Engineer: The target is a PqqD family protein, possibly just one domain of it: MSKVVDITDKLNFEESPKLVIRGELYTVNDSAEAMLKMMAYFDDQPTAKTVVEVYEILFSEEDRNRINALKLNFQDLTTIIKAAMDLVRGADDDEESPS

The starting design is a 91-residue minibinder: NSEAETKKLIEIAFEAVENFIEFVREQVEENVEDEEKKEKLFEMVDEVEEEMEEKKEELEKIKGISSEYILKTAFPLQVDLFNIFLEILNA

Modelled complex:
Amino acid sequence: MSKVVDITDKLNFEESPKLVIRGELYTVNDSAEAMLKMMAYFDDQPTAKTVVEVYEILFSEEDRNRINALKLNFQDLTTIIKAAMDLVRGADDDEESPS
Amino acid sequence: NSEAETKKLIEIAFEAVENFIEFVREQVEENVEDEEKKEKLFEMVDEVEEEMEEKKEELEKIKGISSEYILKTAFPLQVDLFNIFLEILNA
């Protein structure tokens, strides 16, 4: 008989952070998988294409559709991406953070 | 065994940060024409580099450090660098 272990009570199940844009909520993917994916992209010499890949990691397809419908310019889109990255980054380490 | 693997992870994680720093410096040099903006961006990168050296030194002194803590220490540095890269793209 195969061994089965229930580890549910060893997990935290914390809620993901959210951004508010014009009163609407957008959920930011702060999972360990998202972090590891982004770290891999950063190791491979980022390009402008990497910005799109990070955007796709940070937000679900549904939320990206709602953001894209806002028809934002590039500066506004990168402002959203920065805000999401700051949420994934976690607590600010005051000494070295460029804000 | 686990300790040796942890030290390798420190080396890998912080080499990645150092490579990203070098890349961002190249991007500032190549793509930012305004001298005032260029100087500010180099200062921001220098600050990340200082934090990287400090954090790496701190991690190397900790016995029994977890791989999670290593990655959670390195990742904010990469976020800061990526945000600088976004500034370059908007420059």
């Amino acid at each position: 008989m195969s061994k089965v272990v229930d580890i549910t009570d060893k997990l935290n199940f914390e809620e993901s952070p959210k951004l508010v844009i014009r009163g609407e909520l957008y959920t930011v993917n702060d999972s360990a998988e998202a972090m590891l994916k982004m770290m891999a992209y950063f190791d491979d010499q980022p390009t402008a294409k990497t910005v799109v890949e990070v955007y796709e990691i940070l937000f679900s397809e549904e939320d990206r559709n709602r953001i894209n419908a806002l028809k934002l310019n590039f500066q506004d889109l990168t402002t959203i991406i920065k805000a999401a990255m700051d949420l994934v980054r976690g607590a600010d380490d005051d000494e070295e953070s460029p804000s | 065994n686990s300790e040796a693997e942890t030290k390798k992870l420190i080396e890998i994680a912080f080499e990645a940060v150092e490579n990203f720093i070098e890349f961002v410096r190249e991007q500032v040099e190549e793509n930012v024409e305004d001298e005032e903006k260029k100087e500010k961006l180099f200062e921001m990168v220098d600050e990340v580099e200082e934090e990287m050296e400090e954090k790496k030194e701190e991690l190397e002194k900790i016995k029994g450090i977890s791989s999670e803590y290593i990655l959670k220490t390195a990742f904010p540095l990469q976020v800061d660098l990526f945000n600088i890269f976004l500034e370059i793209l908007n420059a």

How does it sit?

Analyst: Binder helix 3 lays F75, V79, F82, L86 and L89 along a mostly hydrophobic helical face, while D80 and E87 pair with target R89 and K82. From helix 1, F20 and F23 meet the target loop around P46. All structures and binding effects here are computed predictions, presumably reasonable but unmeasured.

Engineer: What comes of P to A at position 76 and N to S at 83, both in helix 3?

Analyst: The candidate scores above the start and becomes the parent sequence. A76 rests on target R89, which proline only grazed. S83 stays against target K82 but loses a hydrogen bond to D86. Removing proline may steady the helix, though the changes aren't separated.

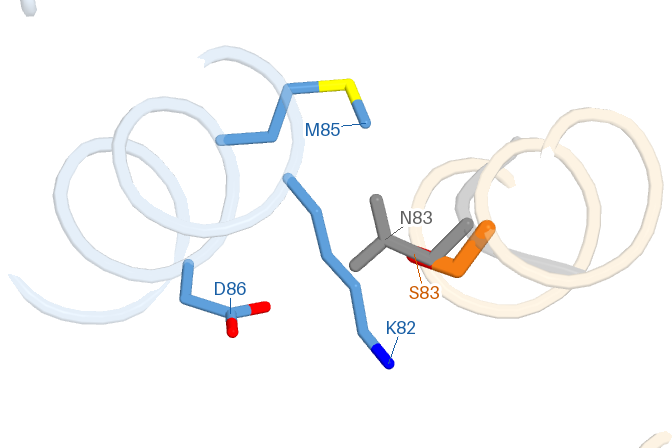
N to S at 83 near target K82, M85 and D86, with the old side chain gray, the new orange and target residues blue. Only one of the repeated predictions is pictured each time, with dashes for its possible hydrogen bonds; a bond that most other predictions lack is treated as absent in the text.

Engineer: And S to A at 83 with F to R at 85?

Analyst: It scores far below the parent sequence, so both are dropped. F85 lay on target P46 and T47, which arginine hardly reaches, and A83 loosens from target K82. Losing the ring's nonpolar cover is a plausible cost.

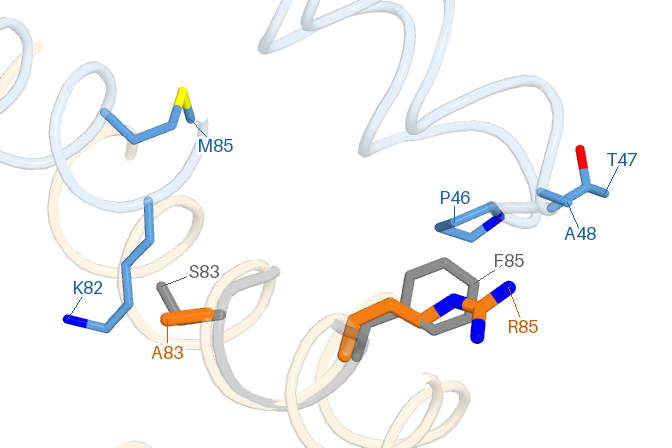
F to R at 85 and S to A at 83, with target P46, T47, A48 and K82.

Engineer: V to F at 79 and L to I at 86?

Analyst: This pair also scores far below. F79 adds target D86 to its neighbours M85 and R89, while I86 trades target V51 for K82. Crowding at 79 or poorer reach at 86 could be responsible.

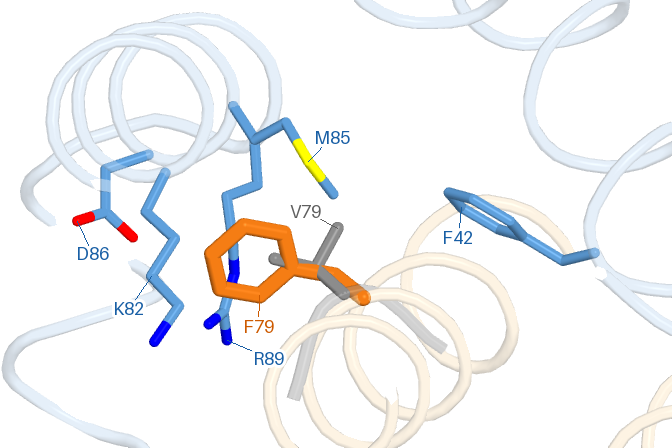
V to F at 79, beside target M85, D86 and R89.

Engineer: F to M at 23, in helix 1, with A to S at 76?

Analyst: That scores above, and both enter the parent sequence. Flexible M23 lies along target D43, D44 and Q45, where the ring met Q45 and P46. S76 keeps the contact with target R89 and adds a backbone hydrogen bond. Either could help.

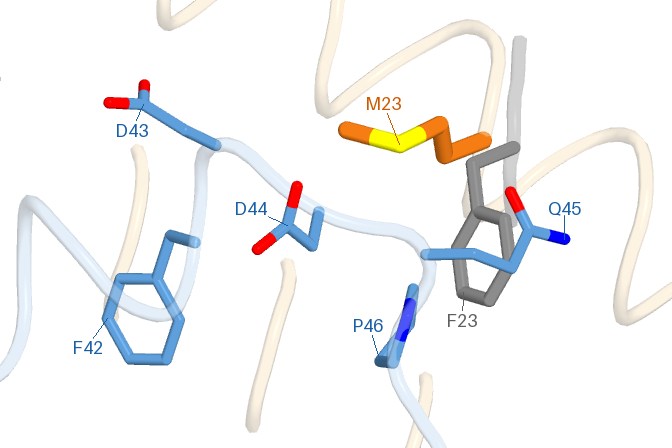
F to M at 23, beside target residues F42 to P46.

Engineer: A to T at 16, in helix 1, and N to F at 90?

Analyst: The candidate scores below the parent sequence. T16 settles against target D43. F90 still meets target F74, but gives up Q75 and asparagine's hydrogen bond to T78, which a phenyl ring cannot replace.

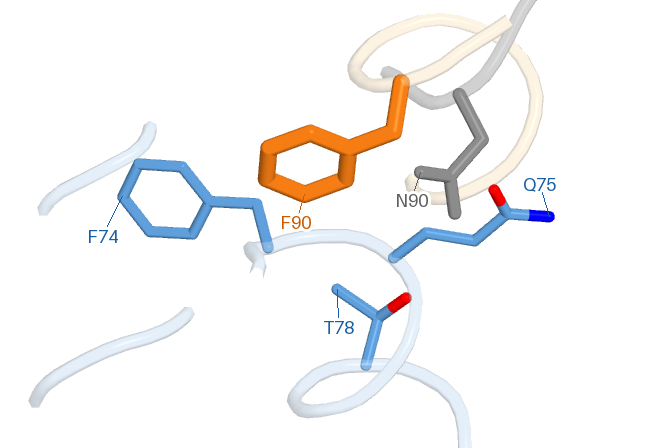
N to F at 90, with target F74, Q75 and T78.

Engineer: E to Q at 26 and K to R at 72?

Analyst: They score level with the parent sequence, and ties aren't kept. Position 26 skims target Q45 either way. R72, in helix 3, leans more firmly on target M35 without evident benefit.

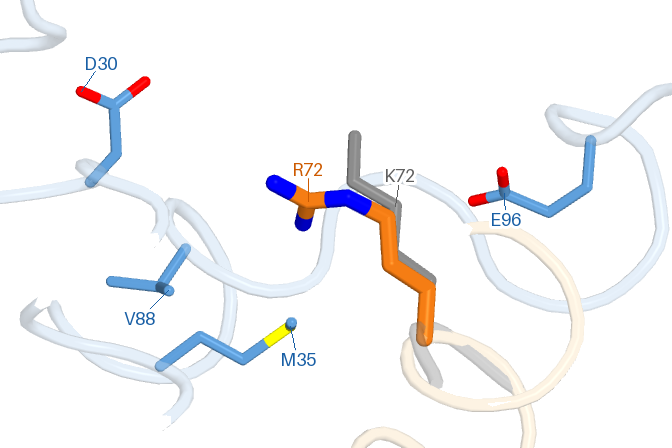
K to R at 72, near target M35 and V88.

Engineer: M to Y at 23 with Q to A at 78?

Analyst: That scores below. Y23 leaves target D43 and D44 for P46, hydrogen bonding to its backbone. A78 still touches target F42, though with less side chain to offer, and binder F82 loses target T50.

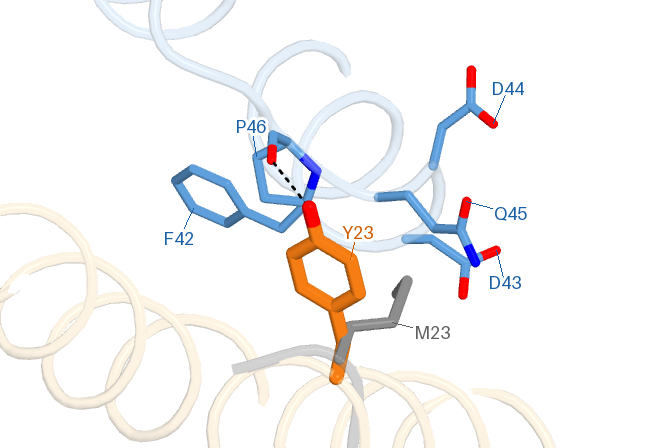
M to Y at 23, against target Q45 and P46.

Engineer: What about M to Y at 23 with I to V at 84?

Analyst: This scores about even. Y23 makes the same contacts, T50 is again lost, and position 84 has no lasting target contact. Tyrosine looks tolerated, which points to losing Q78 as the previous candidate's problem.

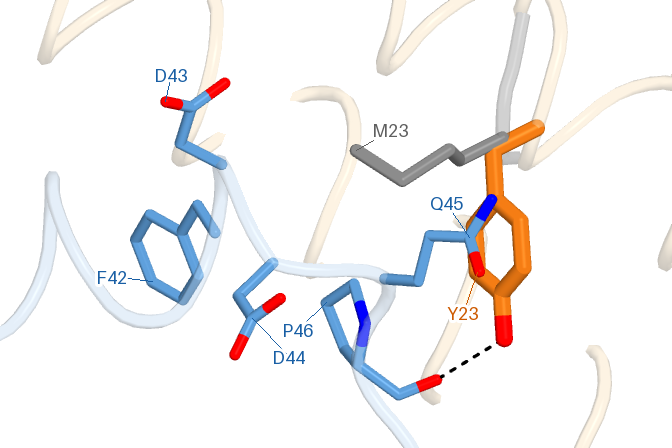
M to Y at 23, alongside target residues F42 to P46.

Engineer: F to Y at 75 and L to F at 86?

Analyst: Together they score below the parent sequence. Y75 keeps target M35, M38, M39, V88 and R89 and hydrogen bonds to the M85 backbone, but a hydroxyl may be costly among such greasy neighbours. F86 adds target I81 and M85, while binder E87 loses its salt bridge.

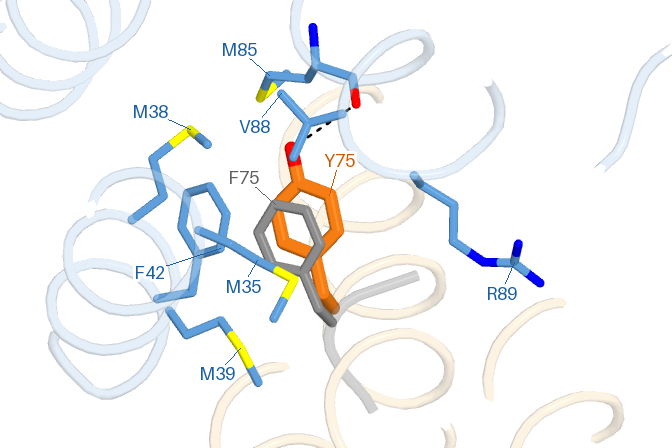
F to Y at 75, among target M35, M38, M39, M85 and V88.

Engineer: L to F at 86 with L to M at 89?

Analyst: The score is essentially unchanged. F86 makes the same gains, the salt bridge again goes, and M89 reaches target A48 as well as F74. Position 86 apparently accepts a ring, making Y75 the likelier liability before.

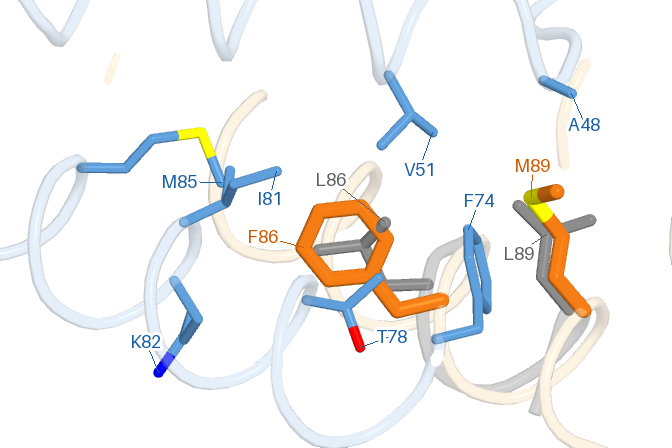
L to F at 86 and L to M at 89, with target A48, V51, F74 and I81.

Engineer: M to F at 23 and K to R at 72?

Analyst: They tie with the parent sequence. F23 returns to target Q45 and P46, and R72 rests on target M35. Since restoring the ring costs nothing evident, S76 probably supplied the earlier gain.

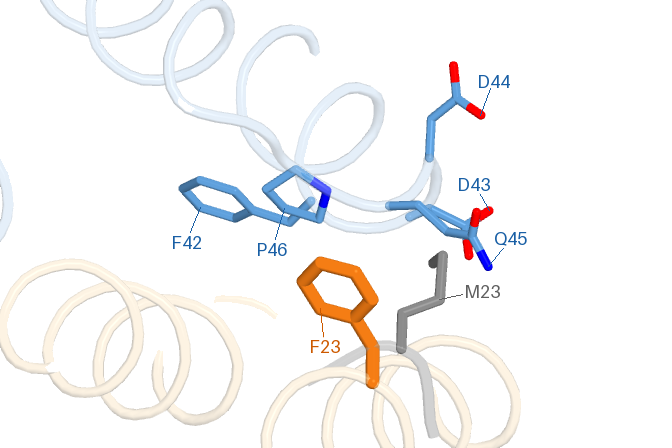
M to F at 23, by target Q45 and P46.

Engineer: E to D at 51, in helix 2, and S to A at 83?

Analyst: Those score about the same. Neither acid at 51 holds a target contact, and A83 sits closer against target K82. Alanine seems acceptable, strengthening the case against arginine at 85.

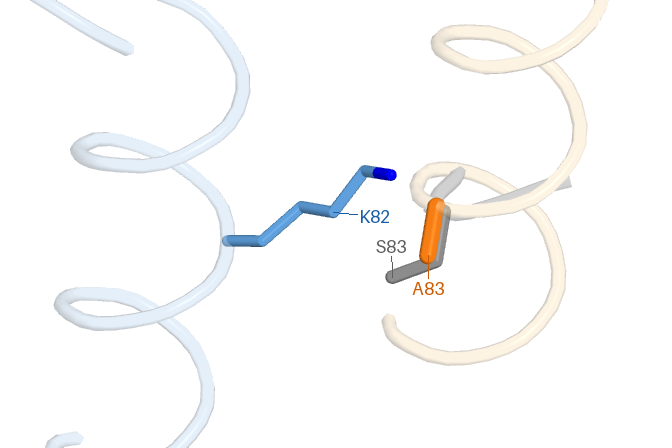
S to A at 83, next to target K82.

Engineer: M to A at 44, in helix 2, with L to I at 71?

Analyst: The score holds steady. Position 44 stays off the target. In helix 3, I71 settles on target M39, where leucine only brushed M35, L36 and M39.

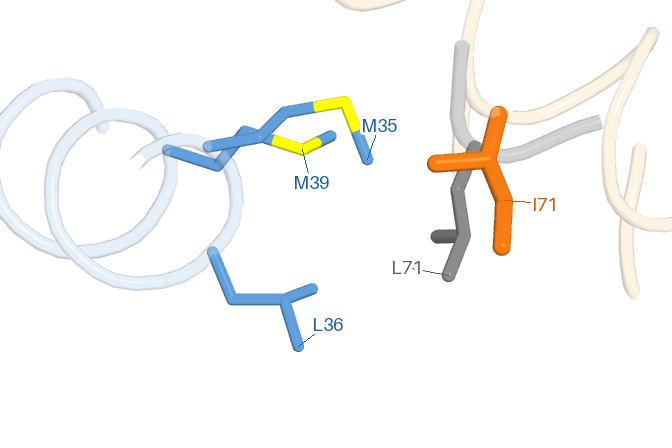
L to I at 71, near target M35, L36 and M39.

Engineer: V to I at 79 and F to V at 85?

Analyst: The candidate scores far below. I79 keeps target M85 and R89, but V85 loses target T47, holding only P46. As with arginine, the missing ring is a suspect, though extra bulk at 79 may contribute.

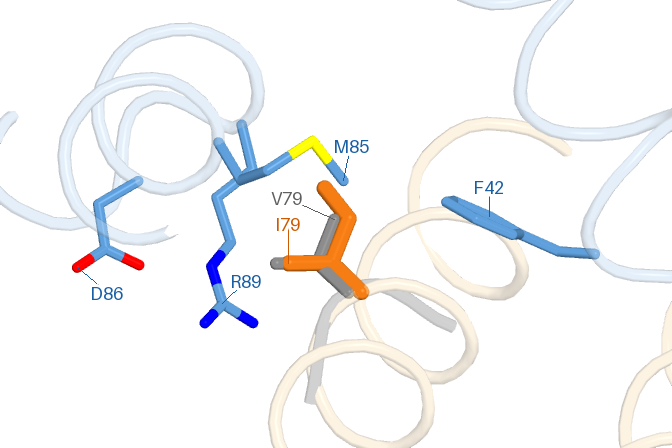
V to I at 79, with target M85, D86 and R89.

Engineer: M to F at 23 and M to E at 44?

Analyst: It scores on a par with the parent sequence. F23 again covers target Q45 and P46, and E44 has no stable target partner. Binder E87's salt bridge disappears without obvious penalty.

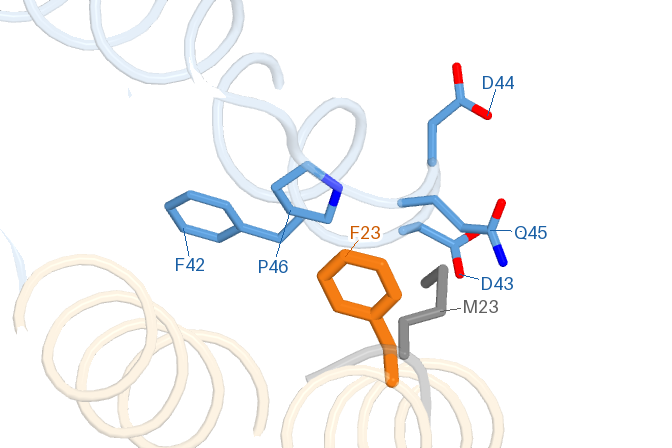
M to F at 23, beside the target's D44, Q45 and P46.

Engineer: E to P at 26 with V to F at 79?

Analyst: That scores below. P26 loses a faint touch on target Q45, and F79 meets target M85 and R89 just as valine did. The contacts explain little; proline may strain helix 1, or the ring may fit poorly.

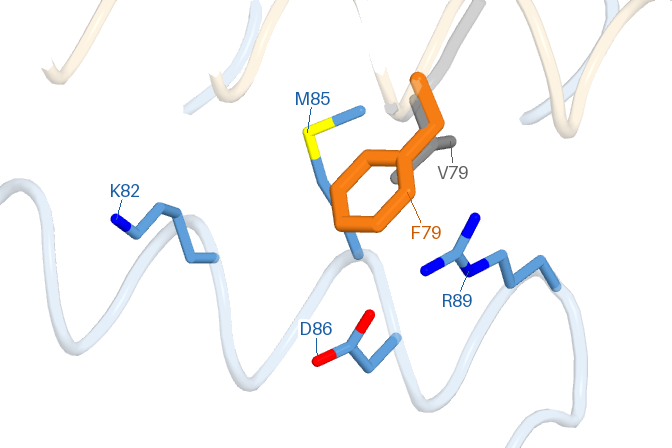
V to F at 79, near target K82, M85 and R89.

Engineer: M to N at 23 and S to D at 76?

Analyst: The pair scores below the parent sequence. Shorter N23 retains only target Q45. D76 keeps the backbone hydrogen bond and adds a salt bridge to target R89, which binder D80 already serves. Reduced loop coverage may outweigh that, or aspartate may itself be unfavorable.

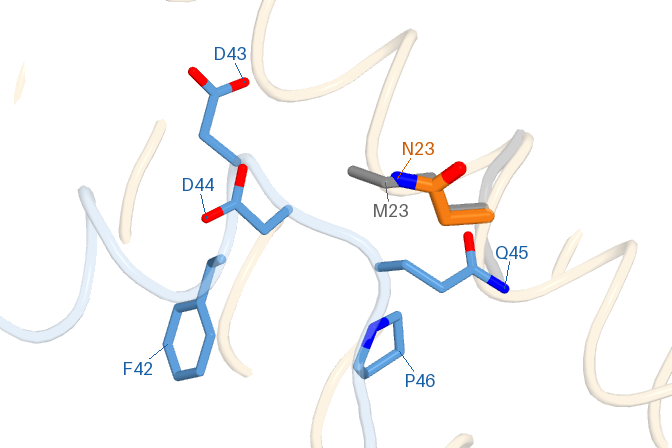
M to N at 23, with target D43, D44 and Q45.

Engineer: A to V at 16 and F to W at 75?

Analyst: Again the score falls below. V16, like alanine, only grazes target D43. W75 gains target F42 and M85 but loses R89, and binder F82 slips off target T50. The larger ring may disturb the helix's seating.

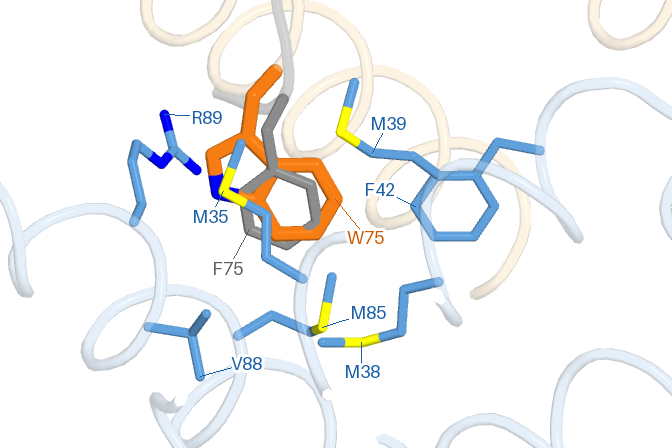
F to W at 75, among target M35, M38, M39, F42 and V88.

Engineer: L to A at 86 and L to I at 89?

Analyst: This scores far below. A86 keeps target T78 but loses V51 and K82, and binder F82 loses target T50 and V54. I89 still meets target F74, so a gap at 86 is the likelier cause.

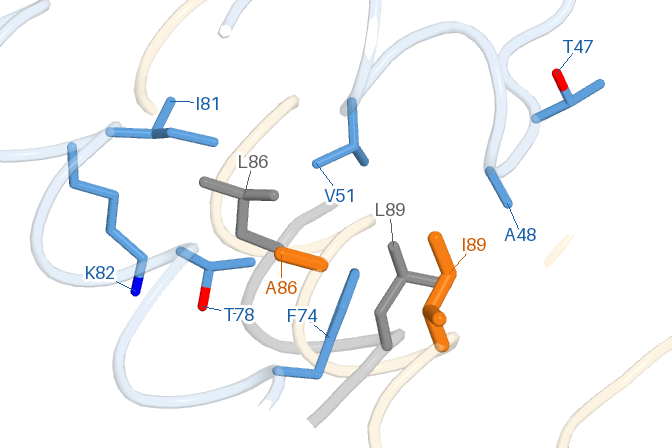
L to A at 86 and L to I at 89, with target V51, F74, T78 and K82.

Engineer: Which design is best overall?

Analyst: The one carrying F to M at 23, P to S at 76 and N to S at 83. It scores far above the start, with a confidently predicted interface: NSEAETKKLIEIAFEAVENFIEMVREQVEENVEDEEKKEKLFEMVDEVEEEMEEKKEELEKIKGISSEYILKTAFSLQVDLFSIFLEILNA

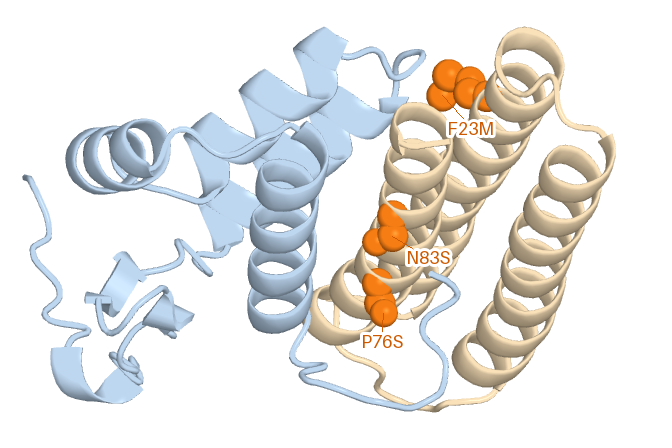
The final complex, target pale blue and binder pale orange, with side chains that differ from the start as orange spheres.

Engineer: What does this target want from a binder?

Analyst: The predictions favor a well-fitted hydrophobic face on helix 3: phenylalanine at 75 against the target's methionines, compact valine at 79, phenylalanine at 85 over the loop, and leucine or phenylalanine at 86. Binder F20 and F82, never varied, cover target F42. Position 23 accepts methionine or an aromatic, and 89 leucine or methionine. Around that face they favor S76 and D80 by target R89, Q78 by F42, a small residue at 83, and N90 hydrogen bonding to target T78.

With changes always paired, individual blame is inferred, but the predictions argue against enlarging 75 or 79, shrinking 78, 85 or 86, a charge at 85, and proline within helices. Extra contacts alone don't promise better predicted binding.